# Fitting an antibody to a small archaeal protein

The target was a DUF2769 domain-containing protein from Candidatus Bathyarchaeota archaeon, possibly a single domain of it, and the binder was an antibody Fv.

Target sequence: MGNKVPDSEENANRCLCPTCPTYKKSQLSGTLFCGRGKAQQKPIQTGCLCPNCPVWKQYSLDSMYYCAMGKSEEL

Starting design: VH: QVQLQESGPGLVAPSQSLSITCTVSGFSSTIYSDNWVRQPPGKGLEWLGMIAELDTTRYNSALKSRLSISKDNSKSQVFLKMNSLHTDDTARYYCARMYYNYMEYWGQGTTLTVSS VL: DIVLTQSPASLSASVGETVTITCRASGNIYNLLAWYQQKQGKSPQLLVYYTSNLADGVPSRFSGSGSGTQYSLKINSLQPDDFGSYYCQHTARPPWTFGGGTKLEIK

Structure prediction before any mutation:
């Protein structure tokens, strides 16, 4: 199971997902999927920015596409 | 056009340390990470590690105690250091730039020989 | 770590034949699978990304497919320029491991 990402405004504000190509192409809503769970919309996976994300670094995450796969702690 | 070029010492004795430099030319507006990959003579590709924009690093699990990746953005350079060299570390070493999830740009590689 | 097992390790085929190379993952990689081509003495080049998307300039006789843990690369109507080595790589989670490779030789 992956590390937990706290559901906080600080983490949400640092999240890169709104700028990633999957988010834009899939017209996703929300942020911080690694801490909050899957996006409501089904992602069309066309690129992921996780390795460059400050939240991914801080919590030593080891997965990608949390918008499709859900919370880090449940993987 | 992004271009990558590796440079290194060529020949190093066992137990010593390796330092290889990847020099990147050209500019990109897309967020990226830079990766090191090696290939022993006649064998397959082995991923060594990466460095991303925030100096986030990840390493090959079997080699991580001997590896260090760093960068100098002012010189557009990425560095691979490897300690405690063995003859098994003889290989061609590549740097490659990953946009999103795939290594789109590769250097030509530089050969390291570890021999007495 | 996710291990990728490629098969076959080597393959001989004639120009005009159709060949298939497989890549099996030790865990689900969610279609985050790329294929690279490496010709003798050259650097690897991206061929297919996200399982089935062709990189720029790659002929349509190449196709990738798969899901979950089972993936393949198919080359229709083999050309002389297609001989070389092929590697799969996943990017589901670090480390970004490669498969062991498949050497495609002219018969």
């Amino acid at each position: 199971m992956g590390n937990k990402v706290p559901d906080s405004e600080e983490n949400a504000n640092r999240c890169l997902c709104p700028t990633c190509p999957t988010y834009k192409k899939s017209q996703l809503s929300g942020t911080l999927f690694c801490g909050r769970g899957k996006a409501q919309q089904k992602p069309i996976q066309t690129g992921c920015l996780c390795p460059n994300c400050p939240v991914w670094k801080q919590y030593s995450l080891d997965s990608m596409y949390y918008c499709a796969m859900g919370k880090s702690e449940e993987l | 056009q992004v271009q990558l070029q590796e440079s290194g010492p060529g020949l190093v004795a066992p137990s010593q340390s390796l330092s290889i430099t990847c020099t990147v030319s050209g500019f990109s507006s897309t967020i990226y990470s830079d990766n090191w990959v090696r290939q022993p003579p006649g064998k397959g590709l082995e991923w060594l590690g990466m460095i991303a924009e925030l100096d986030t690093t990840r390493y090959n699990s079997a080699l991580k105690s001997r590896l260090s990746i760093s960068k100098d953005n002012s010189k557009s350079q990425v560095f691979l250091k490897m300690n405690s060299l063995h003859t098994d570390d003889t290989a061609r070493y590549y740097c490659a730039r990953m946009y999103y999830n795939y290594m789109e740009y590769w250097g030509q590689g530089t050969t390291l020989t570890v021999s007495s | 770590d996710i291990v990728l097992t490629q098969s076959p390790a080597s393959l001989s085929a004639s120009v005009g034949e159709t060949v298939t190379i497989t890549c099996r993952a030790s865990g689900n990689i969610y279609n985050l699978l790329a294929w690279y081509q490496q010709k003798q003495g050259k650097s690897p080049q991206l061929l297919v990304y996200y399982t089935s998307n062709l990189a720029d300039g790659v002929p349509s006789r190449f196709s990738g497919s798969g899901s979950g843990t089972q993936y393949s690369l198919k080359i229709n109507s083999l050309q002389p320029d297609d001989f070389g080595s092929y590697y799969c790589q996943h990017t589901a989670r670090p480390p970004w491991t490669f498969g062991g490779g498949t050497k495609l030789e002219i018969k």

Antibody residues carry H: for the heavy chain or L: for the light chain, and target residues have no prefix. Numbering is sequential along each chain. All structures and effects described here were predicted by computer, and none was measured.

In the starting model, the heavy chain's second binding loop, CDR-H2, lay against a largely helical patch containing P51, N52, P54, W56 and K57. CDR-H3 met P21, the loop from G47 to L49, and Y65. The light chain reached Q45, D62, M64 and M69, and shared P51, W56 and Y65 with the heavy chain. Each variant was made from the best design so far and compared with it.

## Around P51 and N52

L:W96E replaced a CDR-L3 tryptophan that rested against P51 and M64. The variant was a far poorer predicted binder, and it could not be placed on the target with confidence. Proline and methionine offer nonpolar surfaces that suit a broad indole ring. Glutamate probably covered less of them while bringing a charge with no obvious partner.

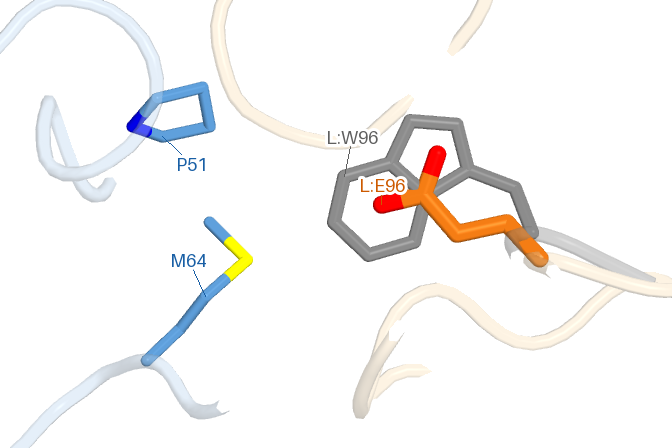
L:W96E laid onto the earlier design's pose, with the old side chain in gray, the new one in orange, and target residues P51 and M64 in blue. Dashes in these pictures mark polar contacts in a single prediction; some don't hold up in repeat predictions, and the text doesn't count them.

In CDR-H1, H:I31G removed a side chain that touched N52. This was predicted to diminish binding sharply, and no reliable arrangement of the complex emerged. The lost contact may have mattered, but glycine also gives a backbone extra freedom, so a looser loop is another plausible cause.

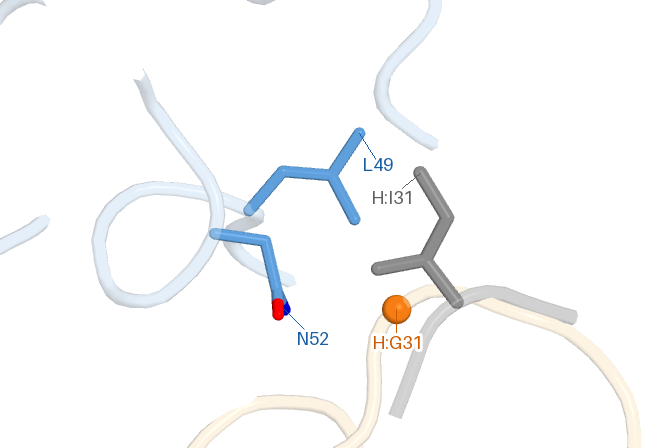
H:I31G beside target residues L49 and N52.

## Where CDR-H2 meets W56

H:R58 lay against W56 and formed a hydrogen bond with the backbone of L61. Shortening it through H:R58I gave a much poorer predicted binder whose contacts were uncertain. Arginine can run along an aromatic ring and still donate a hydrogen bond at its tip. Isoleucine has neither that reach nor a polar group, which likely explains the loss.

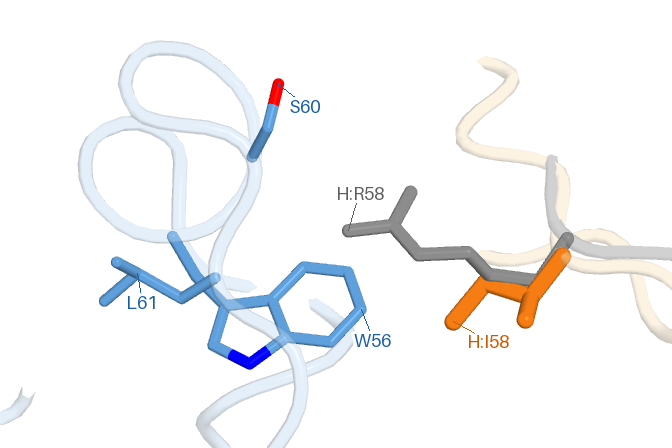
H:R58I with target residues W56, S60 and L61.

Nearby, H:T56F put an aromatic ring in place of a threonine nestled against W56 and K57. The mutation was predicted to diminish binding greatly, leaving the antibody without a well-defined position. Although phenylalanine can pair well with tryptophan, there may have been too little room for a ring here.

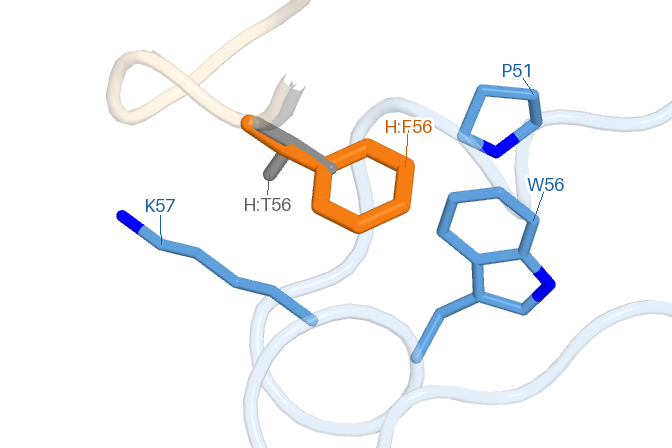
H:T56F overlaid on the earlier design's pose, near target residues P51, W56 and K57.

## The neighbors of Y65

H:N101F changed a CDR-H3 asparagine that made hydrogen bonds to Y65 and to the backbone of C48. The result was a poorer predicted binder, with no trustworthy picture of its interface. A phenyl ring cannot reproduce the hydrogen bonds of an amide, and any extra nonpolar contact apparently failed to compensate.

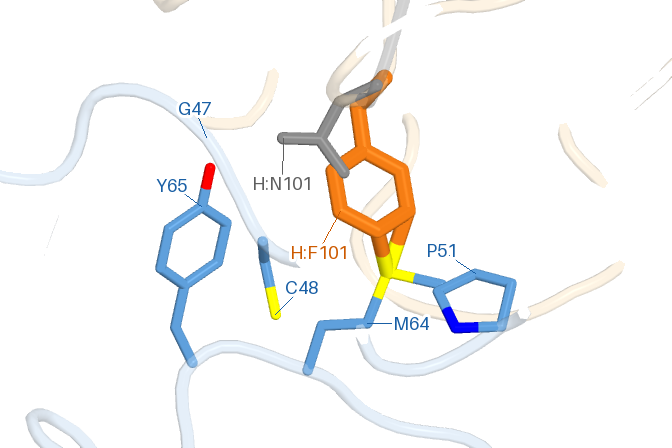
H:N101F among target residues G47, C48, P51, M64 and Y65.

The light chain touched Y65 through a CDR-L1 leucine, which L:L32Y turned into tyrosine. Predicted binding was diminished, and the modelled complex was too uncertain to read. The longer, stiffer side chain may have fitted badly where leucine had sat. The starting sequence remained the best design so far.

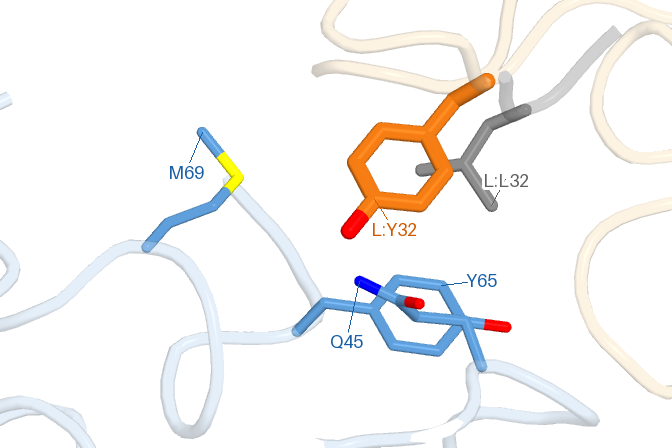
L:L32Y with target residues Q45, Y65 and M69.

## CDR-H1 and the stretch from L49 to N52

H:S33W placed a tryptophan where serine had made no consistent contact with the target. This variant was a far better predicted binder. The new ring reached L49, P51 and N52, and L:Y50 gained a contact with T46. In exchange, H:I31 let go of N52, and H:M50 lost touch with P51 and W56. Filling unused space beside a nonpolar patch probably outweighed those losses, and H:S33W was carried forward.

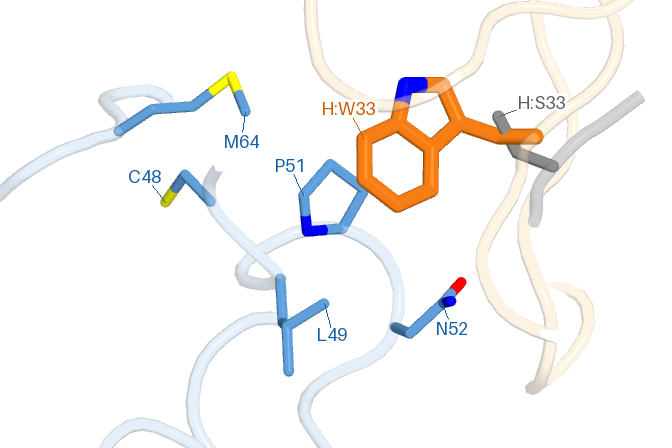
H:S33W facing target residues C48, L49, P51, N52 and M64.

## From Y65 out to M69

In this new background, H:N101 still formed a hydrogen bond with Y65. Exchanging it for arginine, H:N101R, was predicted to diminish binding severely, and no dependable pose was found. Arginine can donate hydrogen bonds, but it is long and charged. Together with the phenylalanine result, this suggested that the position needed a compact, neutral polar group.

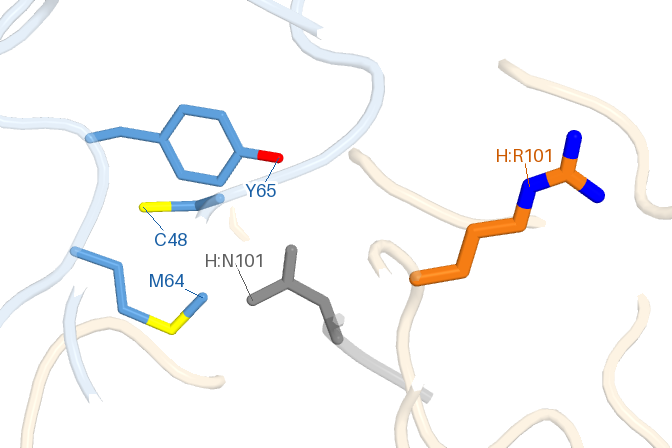
H:N101R near target residues C48, M64 and Y65.

L:Y30N swapped a CDR-L1 tyrosine that leaned on M69 for the smaller asparagine. Predicted binding was essentially unchanged. The asparagine only grazed Q45 and M69, so the ring's contact had probably contributed little. The mutation was not kept.

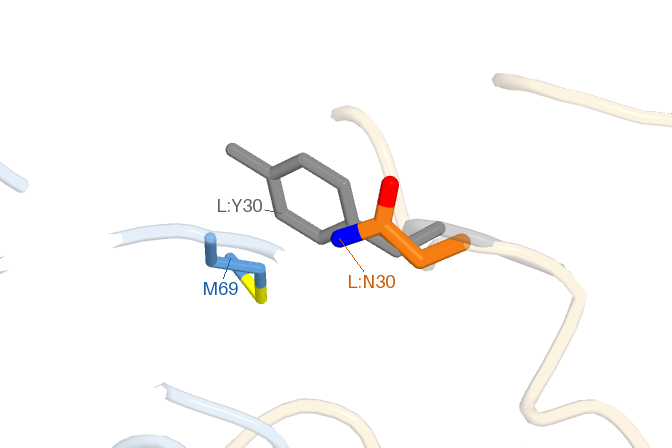
L:Y30N next to target residue M69.

## CDR-H2 along the helical patch

H:T56Q offered a longer, flexible polar side chain in place of the threonine touching W56 and K57. It was a poorer predicted binder than the best design so far. Yet glutamine kept both contacts and added a hydrogen bond to the backbone of P51, while H:R58 gained a salt bridge with D62. These contacts do not explain the decline, though the cost of confining a flexible side chain is one possibility.

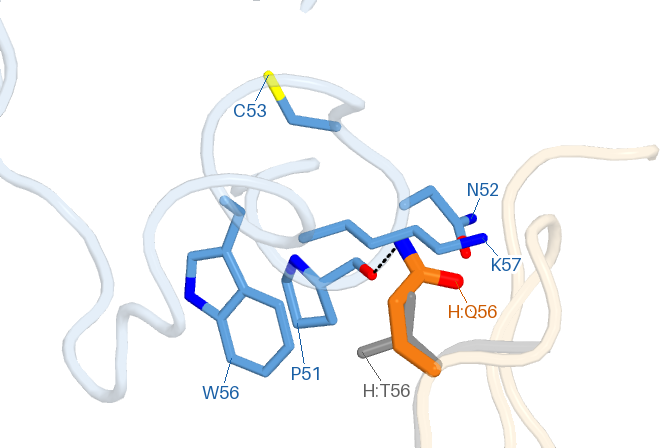
H:T56Q with target residues P51, N52, C53, W56 and K57.

With H:T56Y, the same threonine beside W56 and K57 became tyrosine. A large drop in binding was predicted, and the antibody's placement became unreliable. All three replacements were larger than threonine, and the two rigid rings fared worst, a pattern consistent with tight space.

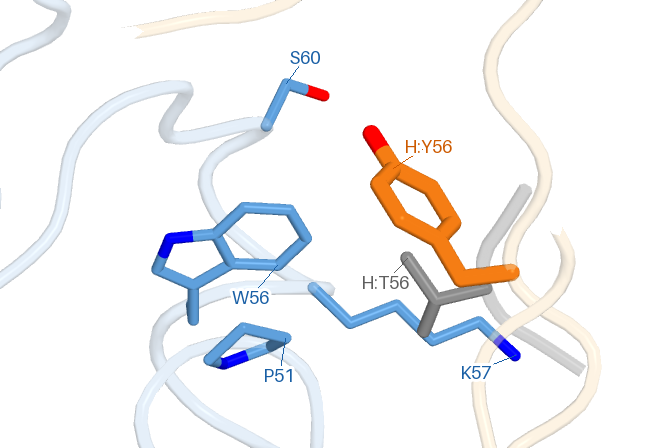
H:T56Y with target residues P51, W56, K57 and S60.

H:A52S added a hydroxyl to an alanine that sat against P51. The variant was a much poorer predicted binder. Serine formed a hydrogen bond with the backbone of P51, but the antibody moved on the target, separating H:W33 from N52 and L:Y50 from T46. Accommodating the hydroxyl may have disturbed the wider fit, so that one new bond came at a high price. Alanine stayed.

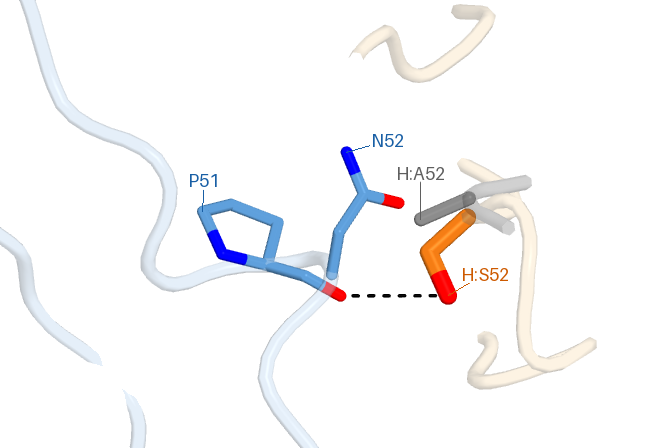
H:A52S beside target residues P51 and N52.

## CDR-H1 over P51

H:W33I replaced the tryptophan spanning L49, P51 and N52 with a smaller, branched hydrophobic residue. This was predicted to boost binding. Isoleucine touched only P51, but H:I31 recovered N52, H:M50 recovered W56, and H:A52 moved its contact from P51 to N52.

A reasonable reading of this position is that serine was too small and polar to engage the target, while tryptophan engaged it at its neighbors' expense. Isoleucine seemed to reach P51 and still leave them room. The variant became the best design so far.

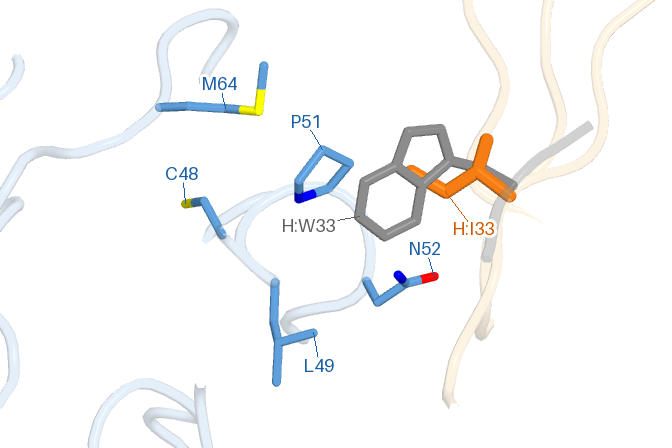
H:W33I facing target residues C48, L49, P51, N52 and M64.

## The light chain at Q45 and D62

In CDR-L2, L:Y50F removed the hydroxyl from a tyrosine that lay against Q45 and formed a hydrogen bond with it. Predicted binding stayed about level. Phenylalanine settled against T46 and Y65 instead, and those contacts may have offset the ones it gave up. Tyrosine was retained.

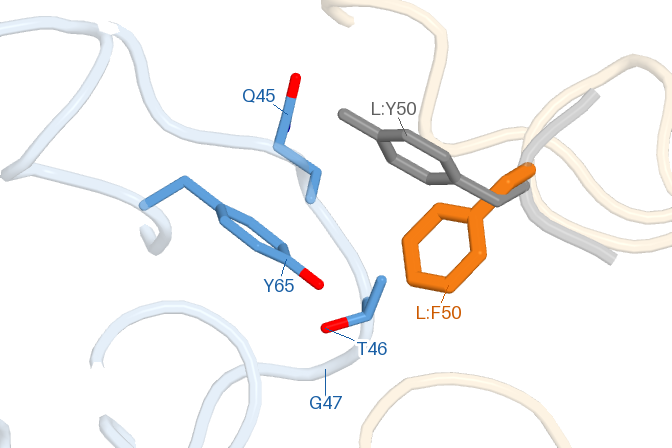
L:Y50F among target residues Q45, T46, G47 and Y65.

L:P94V altered a CDR-L3 proline that, at this stage, touched D62. The change yielded a better predicted binder and was carried forward. Valine contacted both W56 and D62, and its backbone formed a hydrogen bond with the backbone of D62. Around it, L:R93 gained a salt bridge with D62, L:W96 met M64, and H:R58 met S60.

Proline has no backbone NH to donate, so replacing it made a donor available. That bond, along with valine's nonpolar contact, probably helped seat the whole loop.

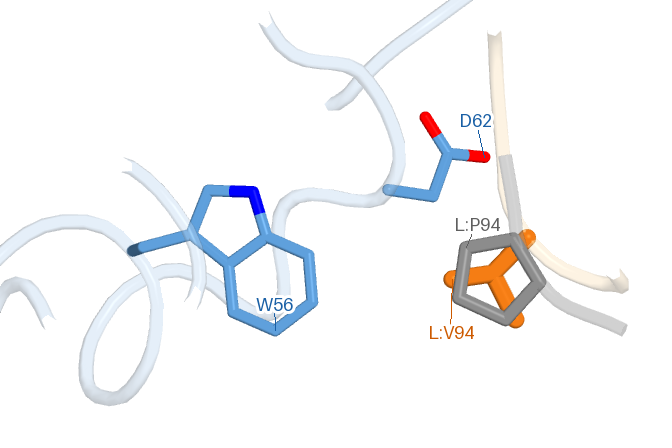
L:P94V with target residues W56 and D62.

## CDR-H2 beside N52

H:A52R introduced a long, charged side chain at the alanine that now rested against N52. It was predicted to diminish binding heavily, and the complex could not be modelled with any certainty. Since serine had also done badly here, the site likely had little tolerance for added size or polarity. The mutation was dropped.

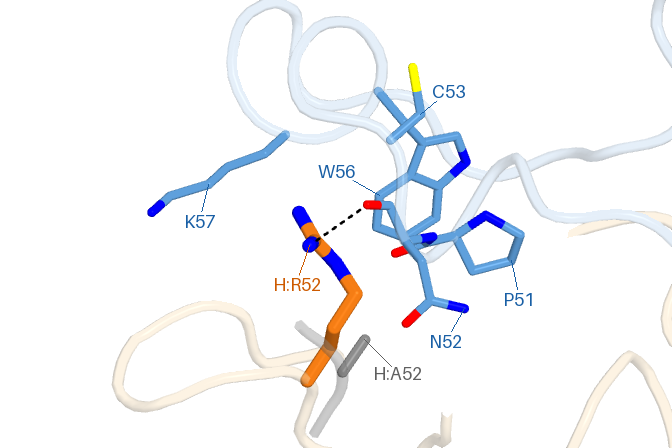
H:A52R with target residues P51, N52, C53, W56 and K57.

## The whole interface

The best design overall carried H:S33I + L:P94V, with the isoleucine reached by way of tryptophan. It was a far better predicted binder than the starting design, and its interface was modelled with confidence.

Final design: VH: QVQLQESGPGLVAPSQSLSITCTVSGFSSTIYIDNWVRQPPGKGLEWLGMIAELDTTRYNSALKSRLSISKDNSKSQVFLKMNSLHTDDTARYYCARMYYNYMEYWGQGTTLTVSS VL: DIVLTQSPASLSASVGETVTITCRASGNIYNLLAWYQQKQGKSPQLLVYYTSNLADGVPSRFSGSGSGTQYSLKINSLQPDDFGSYYCQHTARVPWTFGGGTKLEIK

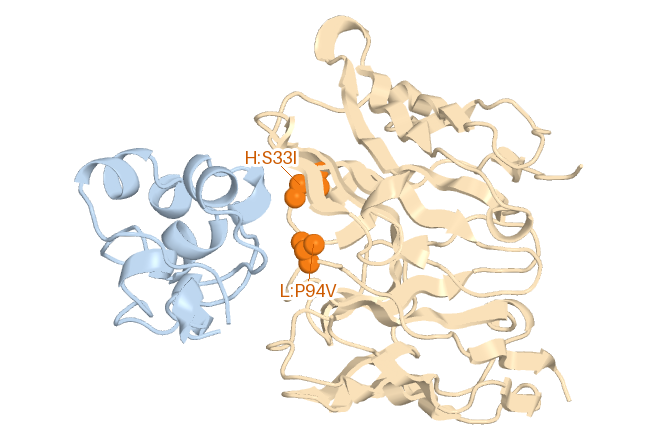
The final complex, with the target in pale blue, the binder in pale orange, and the side chains that differ from the start as orange spheres.

## What this target wants from a binder

The predictions favored nonpolar cover for the patch around P51. Tryptophan at L:96 met P51 and M64, and a medium-sized hydrophobic residue at H:33 did better than either serine or tryptophan. Isoleucine at H:31, which ended up against L49, was much preferred to glycine. H:Y100, H:E53 and H:L54 also contacted the target in the final model, but their contributions were not tested.

Along the helical patch, the models preferred small side chains, with alanine at H:52 and threonine at H:56. They also favored particular partners for the target's loop backbone: arginine at H:58 for L61, asparagine at H:101 for C48 as well as for Y65, and valine at L:94, whose own backbone paired with that of D62. There was more latitude at L:30 and L:50, where asparagine and phenylalanine, respectively, made little difference.

The predictions argued against extra bulk at H:56, added size or polarity at H:52, large replacements at H:101 or L:32, a short nonpolar residue at H:58, and a negative charge at L:96. A new hydrogen bond was not enough by itself: both side chains that gained one to the backbone of P51 gave poorer predicted binders. The favored changes brought nonpolar side chains against the target where there appeared to be room for them.